The binder covers a mostly helical surface of its target, the DMP19 C-terminal domain-containing protein from Eubacteriales, a DNA mimic. Acidic side chains line this surface, interspersed with tyrosines, a methionine and neighbouring asparagines. The binder is a 76-residue minibinder. Every structure and binding effect described here is a computed prediction, and none has been measured.

Target sequence: MDKKIKAMLDEEWDNEELFYNISDYCIDKEIKDGYEKLDENEKHFFAIGKLLMEVNNGGFDQYFLNTEGEYIRDTLHFLNLIGETEFSKLFSKAVNIFESDKTDDEKDDAFCELDDEFYELESSAYENLYDKCISYIKEQVK

Starting binder: LSKIYDGDPNVLMLAFRIKRIVEKQDPADIDPEDLAILAELVEHGRKYYNAGKIKNPGQAERLAALTEIGREYLAQ

Backbone model:
Amino acid sequence: MDKKIKAMLDEEWDNEELFYNISDYCIDKEIKDGYEKLDENEKHFFAIGKLLMEVNNGGFDQYFLNTEGEYIRDTLHFLNLIGETEFSKLFSKAVNIFESDKTDDEKDDAFCELDDEFYELESSAYENLYDKCISYIKEQVK
Amino acid sequence: LSKIYDGDPNVLMLAFRIKRIVEKQDPADIDPEDLAILAELVEHGRKYYNAGKIKNPGQAERLAALTEIGREYLAQ
């Protein structure tokens, strides 16, 4: 595991702070070194970080515009791996819209409904998502 | 410090960084570097909220609330 990530996990930070610092680091590392240089855990935190940042800012429309669907497989895999079943189901619906033959306007309308579901789910499960991500990566250190 | 926010600001990152400073340090004991960072964060948070582009309304309200807390913190 990257030495900076190990050092962050030893900090006296809550799981929200740990998550944002680790995911931000992974996003910066992707910019510098490219996605293929990230290890498996870095790819997981990069993928969830991109999902949260893009969907909260501009919805699934912005998420797919900026990622071009490149991280779909890892995002689904990791959400299922950490037991985020409701986020995984919702993301799968958004992927189906993205991959459909709908027009851009039809996709935008459909994404708006999923955005609202994402925001509601996030508000009800906010700390749980961070806790599950951080619990997972702490188990990888062992 | 200004390089932190040269790109498109993100609502979660702005809110989180403001929250971290104001919750972890008293105004009387704050690290001077963190005080300077907070001033920049509050200004970016205000600009970003006023731009009206944040799609999650709960996160927009969170950013506005934390930005105001940051402003009051700086006034002490």
């Amino acid at each position: 595991m990257d030495k900076k990530i190990k050092a962050m996990l030893d900090e006296e930070w809550d799981n929200e702070e740990l998550f944002y610092n680790i995911s931000d680091y992974c996003i910066d590392k992707e910019i510098k070194d490219g996605y293929e240089k990230l290890d498996e855990n870095e790819k997981h935190f990069f993928a969830i970080g991109k999902l949260l940042m893009e969907v909260n800012n501009g919805g699934f429309d912005q998420y797919f515009l900026n990622t071009e669907g490149e991280y779909i497989r890892d995002t689904l895999h990791f959400l299922n791996l950490i037991g985020e079943t409701e986020f995984s189901k919702l993301f799968s619906k958004a992927v189906n819209i993205f991959e459909s033959d709908k027009t851009d306007d039809e996709k935008d309308d459909a994404f708006c409904e999923l955005d609202d579901e994402f925001y509601e789910l996030e508000s009800s499960a906010y700390e749980n998502l961070y806790d599950k991500c951080i619990s997972y990566i702490k188990e990888q250190v062992k | 410090l200004s390089k932190i926010y040269d790109g498109d600001p993100n609502v979660l990152m702005l809110a989180f960084r403001i929250k971290r400073i104001v919750e972890k340090q008293d105004p009387a004991d704050i690290d001077p570097e963190d005080l300077a960072i907070l001033a920049e964060l509050v200004e970016h948070g205000r600009k970003y909220y006023n731009a009206g582009k944040i799609k999650n309304p709960g996160q927009a309200e969170r950013l506005a609330a934390l930005t105001e807390i940051g402003r009051e913190y700086l006034a002490q």

At the start, the binder's second helix lies against target Glu16, Glu17, Tyr20 and Asp24. A later loop, carrying binder Lys55 and Asn56, pairs backbone to backbone with target Asn57 and Asn56. Both chains have an Asn56, so keep an eye on which is which. Each variant mutates the best design so far and is compared with it.

Suppose I only have budget for variants that improve binding. Does p.Pro9Glu with p.Lys53Arg qualify?

Result: It doesn't; predicted binding is flat, and neither mutation is kept. Both binder residues sit in loops and only graze target Asn57. Arg53 goes on doing so, while Glu9 lands near the like charge of target Asp24. Binder Lys55 gains a backbone hydrogen bond, but Asn10 and Leu12 lose some packing, so the effects may cancel.

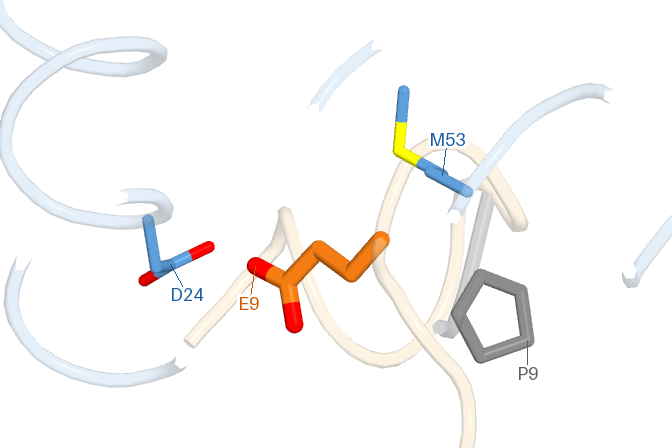
The p.Pro9Glu site near target Asp24 and Met53, with the old binder laid onto the new pose, the old side chain gray, the new one orange and target residues blue. Here and below, any dashes link polar atoms that lie close in one sampled model; the description keeps to bonds found in a majority of the models.

Does p.Tyr48Gln with p.Asn56Trp make this a weaker binder?

Result: Yes, far weaker in the prediction, and the pair is dropped. Binder Tyr48, in the third helix, had hydrogen-bonded to target Asn57. Binder Asn56 had bonded to target Asn56 and rested against Tyr119. The variant cannot be placed reliably on the target, so its contacts are unknown. Glutamine may be too short or tryptophan too bulky.

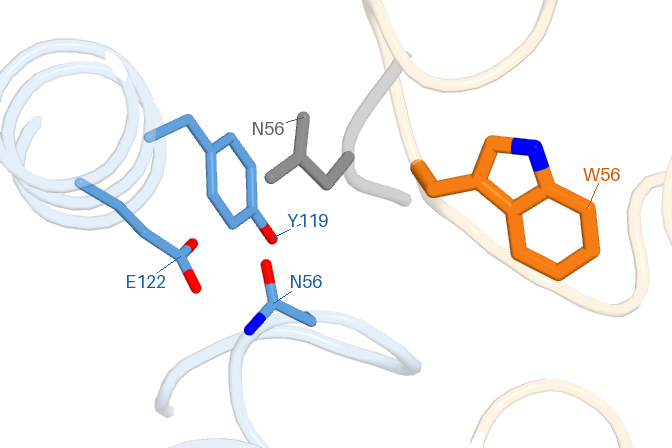
The p.Asn56Trp site laid onto the earlier design's pose, with target Asn56, Tyr119 and Glu122.

Is p.Leu12Val tolerated without loss of affinity?

Result: Yes, and predicted affinity even improves, making this the best design so far. In the binder's second helix, Leu12 had pressed against target Tyr20, Leu52 and Asn56. Valine keeps just Tyr20, while binder Met13 gains contact with target Asn21. The shorter side chain may let the helix settle more comfortably.

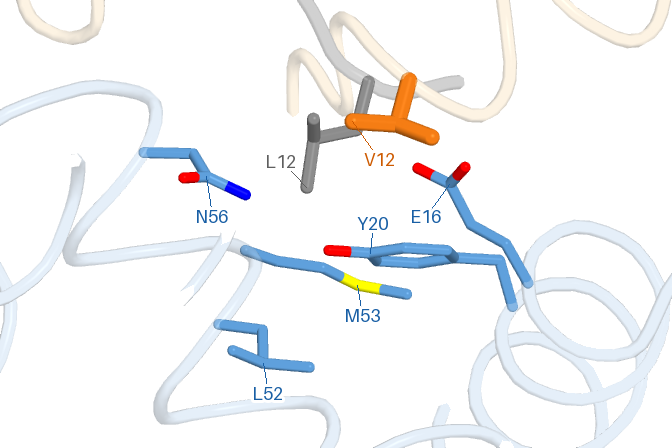
The p.Leu12Val site among target Glu16, Tyr20, Leu52, Met53 and Asn56.

If only gains in binding count, does p.Val12Ala make the cut?

Result: It doesn't; predicted binding goes down, so Val12 stays. Alanine still touches target Tyr20, but binder Met13 loses target Asn21, Arg20 loses Trp13, and Lys19 loses its salt bridge to Glu17. The likely lesson is one of size, with leucine a little large and alanine too small to support the helix.

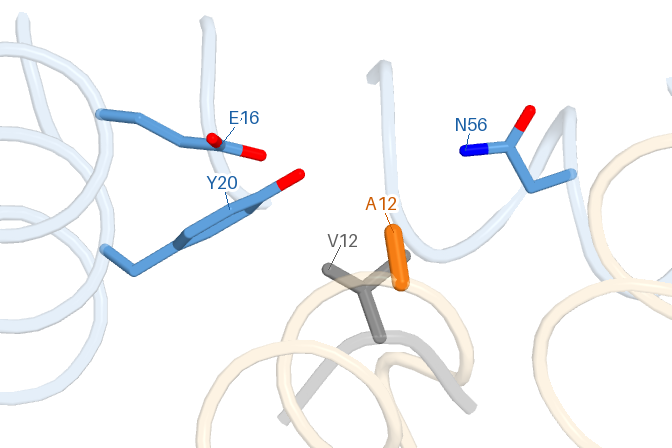
The p.Val12Ala site beside target Glu16, Tyr20 and Asn56.

Does p.Asn56Lys with p.Arg62Glu weaken binding?

Result: Yes, modelled binding is weaker, and both are discarded. Binder Lys56 keeps the backbone pairing and forms a salt bridge with target Glu122, but loses asparagine's side-chain hydrogen bond to target Asn56. In the fourth helix, reversing the charge of binder Arg62 removes its salt bridge to target Glu16. Either loss could be responsible.

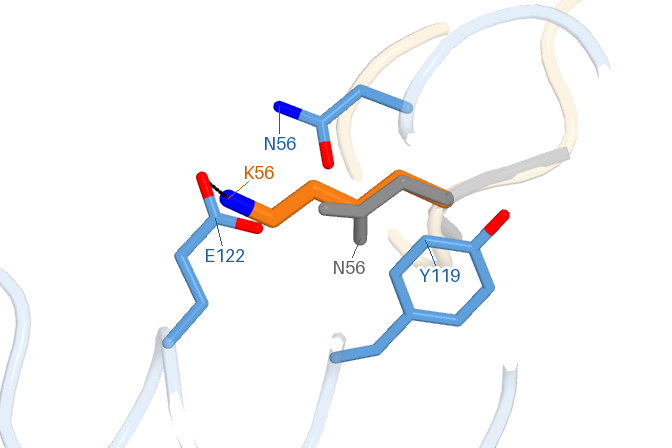
The p.Asn56Lys site with target Asn56, Tyr119 and Glu122.

Can the binder take p.Lys3Arg and p.Arg20Met without losing affinity?

Result: Yes, and computed affinity rises, so both join the best design so far. In the first helix, binder Lys3 had no stable contact, whereas arginine reaches target Ile31. Binder Arg20 had touched target Trp13 and made polar bonds to Glu17 and Asn21. Methionine gives up those bonds and lies against Trp13 and Glu17, a plausible fit for a flexible, nonpolar chain. Binder Asn10 and Val11 also gain hydrogen bonds to target Met53 and Asn57. This variant alone cannot divide the credit.

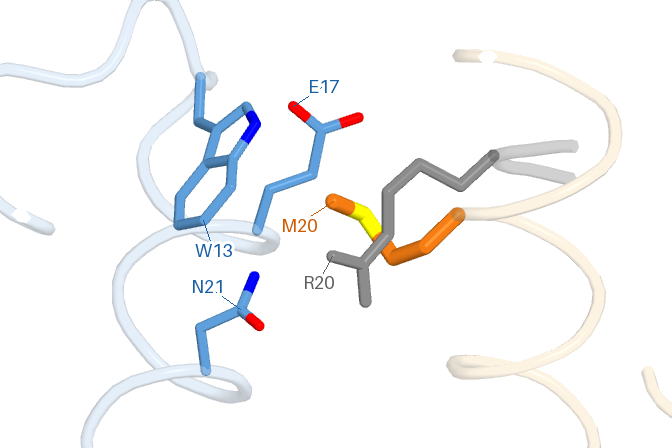
The p.Arg20Met site with target Trp13, Glu17 and Asn21.

On a budget reserved for improvements, does p.Asn10Gln with p.Lys55Ile qualify?

Result: It doesn't; predicted binding falls sharply, and the pair is set aside. Binder Asn10 had hydrogen-bonded to the backbone of target Met53. Binder Lys55 had lain along target Gly58 and Tyr119 and formed a salt bridge with Asp115, which the branched, uncharged isoleucine cannot do. That is a plausible cause, but no trustworthy pose emerges and the mutations are not separated.

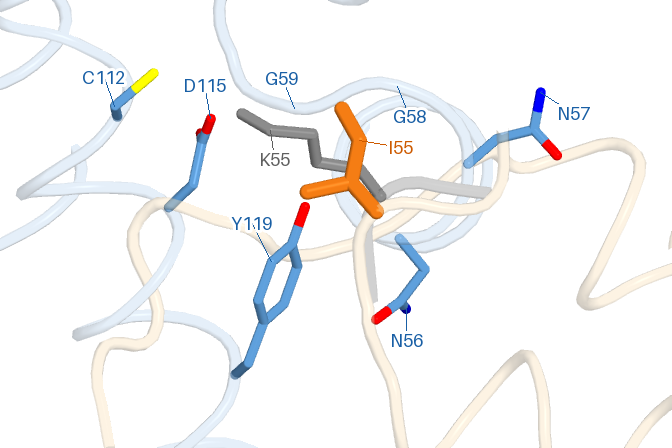
The p.Lys55Ile site laid onto the earlier design's pose, with target residues including Asn57, Gly58, Asp115 and Tyr119.

Do p.Arg3Val and p.Pro9Val together make a weaker binder?

Result: Yes, the prediction is weaker, and neither is carried forward. Binder Val3 loses arginine's contact with target Ile31, and Val9 only brushes target Met53 and Asn57. Next door, binder Asn10 and Val11 lose their hydrogen bonds, and binder Asp8 approaches the like charge of target Glu54. Proline's rigidity may have been holding this loop in shape.

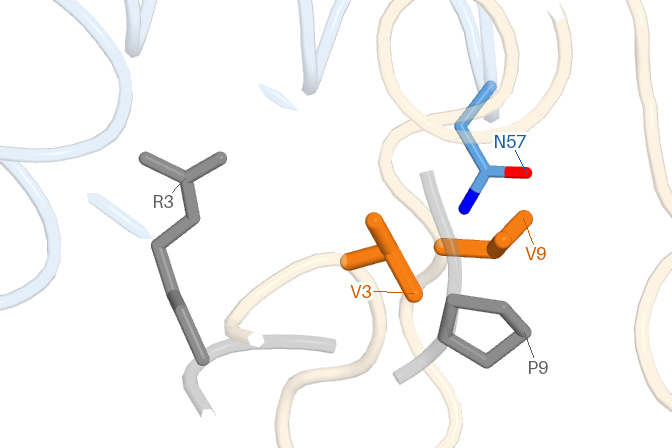
The p.Arg3Val and p.Pro9Val sites with target Asn57, the old binder laid onto the new pose.

Is p.Ile54Tyr with p.Asn56Met tolerated?

Result: No, a great deal of predicted affinity is lost, and both are rejected. Binder Ile54 had lightly touched target Asn56 and Asn57, while tyrosine finds no lasting contact. Binder Met56 still rests on target Asn56 and Tyr119, but asparagine's hydrogen bonds are gone. Between them, binder Lys55 loses its backbone bond to target Asn57 and its contact with Tyr119. The loop's backbone pairing seems to have come undone.

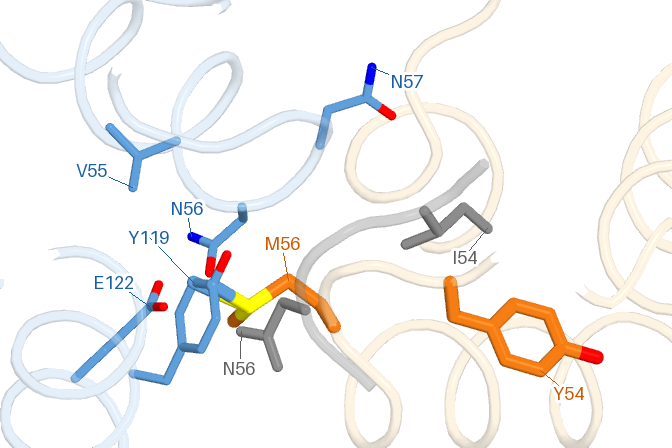
The p.Ile54Tyr and p.Asn56Met sites with target Val55, Asn56, Asn57, Tyr119 and Glu122.

Would p.Val11Ala with p.Phe16Leu earn a place if only improvements count?

Result: It wouldn't; computed binding is level, so Val11 and Phe16 remain. Both lie in the binder's second helix. Ala11 loses valine's packing and backbone bond with target Asn57. Leu16 keeps phenylalanine's contacts with target Glu17 and Tyr20 and trades Asn21 for Glu16, suggesting that a nonaromatic hydrophobic residue can cover this patch.

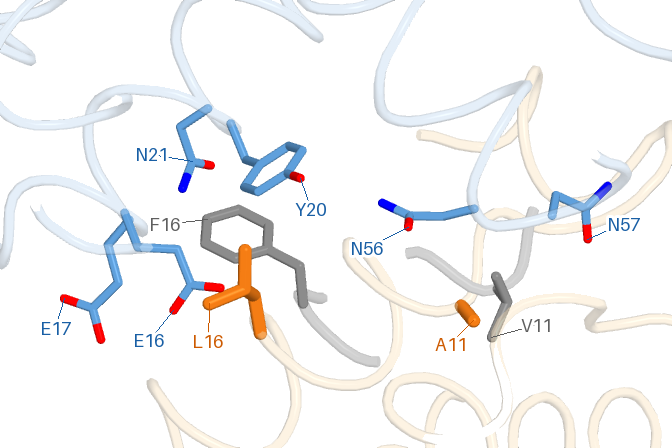
The p.Val11Ala and p.Phe16Leu sites with target Glu16, Glu17, Tyr20, Asn21, Asn56 and Asn57.

Does p.Val11Asp make this a weaker binder?

Result: Yes, it is predicted to be weaker, and it is not kept. Aspartate hydrogen-bonds to target Asn57, replacing valine's packing and backbone bond, while binder Asn10 loses its bond to target Met53. The alanine variant gave up the same valine contacts without a net penalty, so the trouble may be a negative charge against an acidic target.

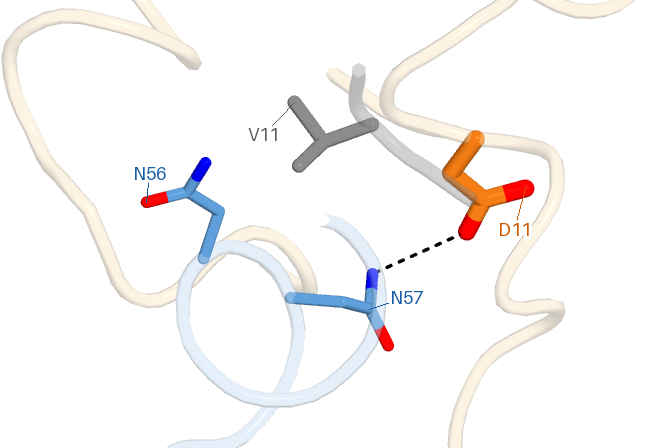
The p.Val11Asp site beside target Asn56 and Asn57.

Is the reversion p.Arg3Lys tolerated without loss of affinity?

Result: Yes, with predicted affinity about unchanged, and Arg3 stays by default. Lysine leaves target Ile31 and merely skims Asn66. Since undoing this mutation costs so little, the earlier paired gain probably came mostly from p.Arg20Met.

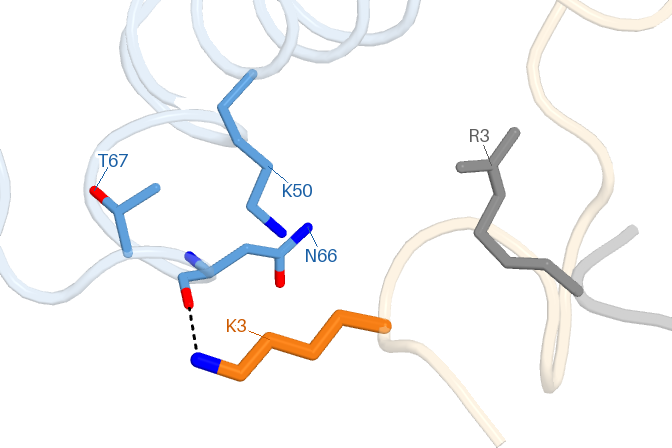
The p.Arg3Lys site with target Lys50, Asn66 and Thr67, the old binder laid onto the new pose.

With budget only for better binding, does p.Arg3His qualify?

Result: It doesn't; modelled binding is flat, and arginine is retained. Histidine also loses target Ile31, making only glancing contact with Asp24 and Asp28. Binder position 3 appears to be a permissive edge of the interface.

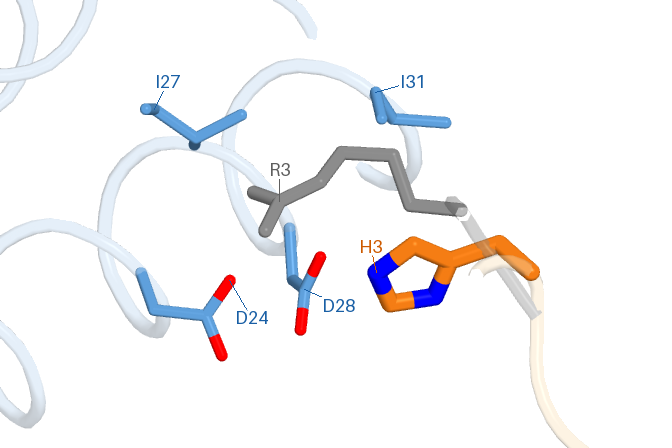
The p.Arg3His site near target Asp24, Ile27, Asp28 and Ile31.

Does p.Asn10Tyr weaken the binder?

Result: No, it is predicted to strengthen it, and this becomes the best design so far. From its loop, binder Asn10 had touched target Met53 and bonded to its backbone. Tyrosine lies across Met53 and Glu54 and hydrogen-bonds to Lys50 and Glu54. A broad ring tipped with a hydroxyl seems well matched to a nonpolar patch with a charged rim.

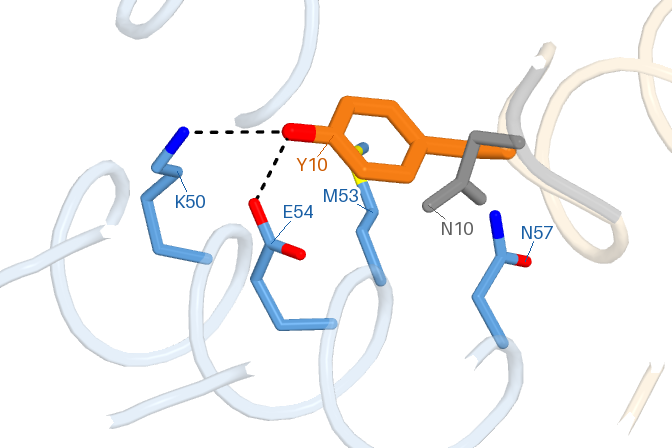
The p.Asn10Tyr site with target Lys50, Met53, Glu54 and Asn57.

Is p.Asn50Asp tolerated?

Result: Yes, with computed affinity essentially unchanged, though it is not adopted. Neither residue at this position in the binder's third helix holds a contact with the target. The added charge is probably too distant to matter.

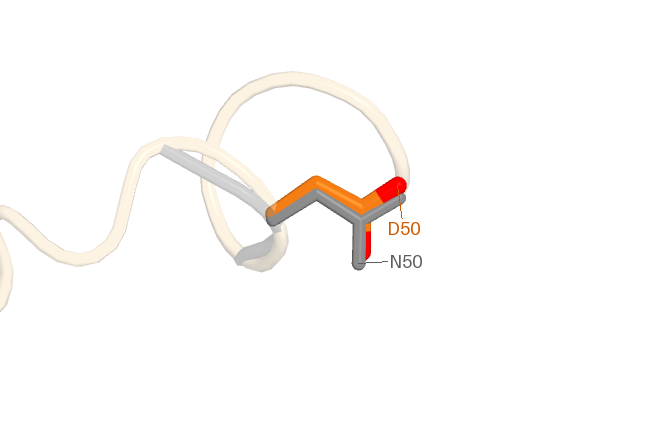
The p.Asn50Asp site, with no target residue close enough to be drawn.

Does p.Ile4Leu with p.Ile30Thr count as an improvement?

Result: It doesn't; predicted binding goes down, and both isoleucines stay. Binder position 4, in the first helix, and position 30, in a loop, have no steady hold on the target before or after. Binder Glu23 even moves away from the like charge of target Glu17. The contacts do not explain this loss.

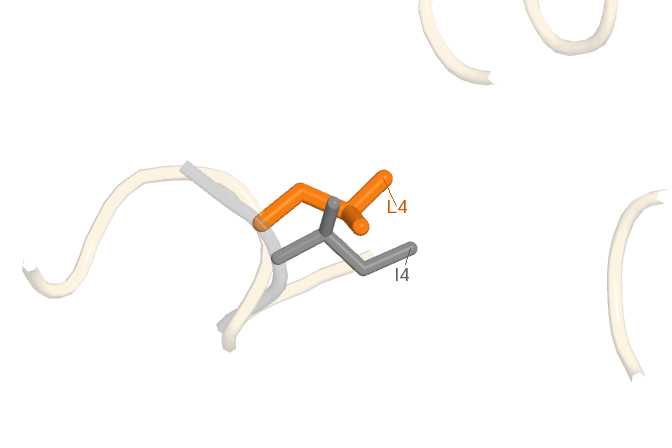
The p.Ile4Leu site, with no target residue close enough to be drawn.

The best design overall carries p.Lys3Arg, p.Asn10Tyr, p.Leu12Val and p.Arg20Met. It is predicted to bind far better than the starting binder, with a confidently modelled interface.

Final binder: LSRIYDGDPYVVMLAFRIKMIVEKQDPADIDPEDLAILAELVEHGRKYYNAGKIKNPGQAERLAALTEIGREYLAQ

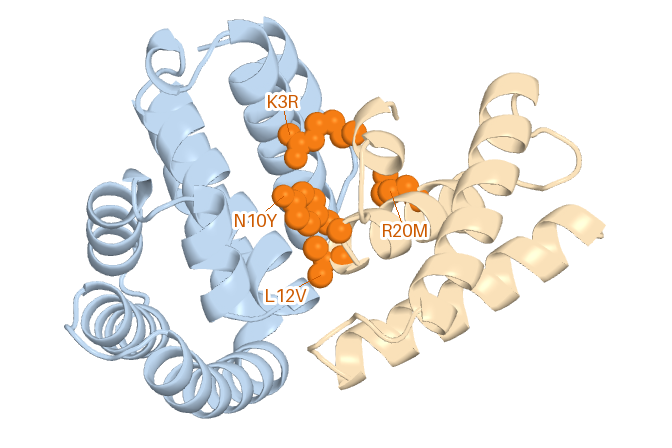
The whole final complex, with the target pale blue, the binder pale orange and side chains that differ from the start as orange spheres.

So what does this target want? The predictions favor well-sized nonpolar side chains along the binder's second helix: valine at 12 against target Tyr20, methionine at 20 against Trp13, and phenylalanine, or perhaps leucine, at 16. Just before that helix, they favor tyrosine at 10, covering target Met53 and bonding to Lys50 and Glu54. In the final model, binder Arg17, Lys19, Lys24 and Arg62 add salt bridges to target Asp24, Glu17 and Glu16, though none was tested alone.

The predictions also favor preserving binder Lys55 and Asn56, which pair with the target's backbone and reach its Asp115 and Tyr119, along with binder Tyr48 beside target Asn57. Every variant that altered one of these fared worse, although each carried a second mutation. Binder positions 3 and 50 look more forgiving. The changes to avoid are alanine at 12, aspartate at 11 and, less certainly, bulky or nonpolar replacements in the loop from 54 to 56.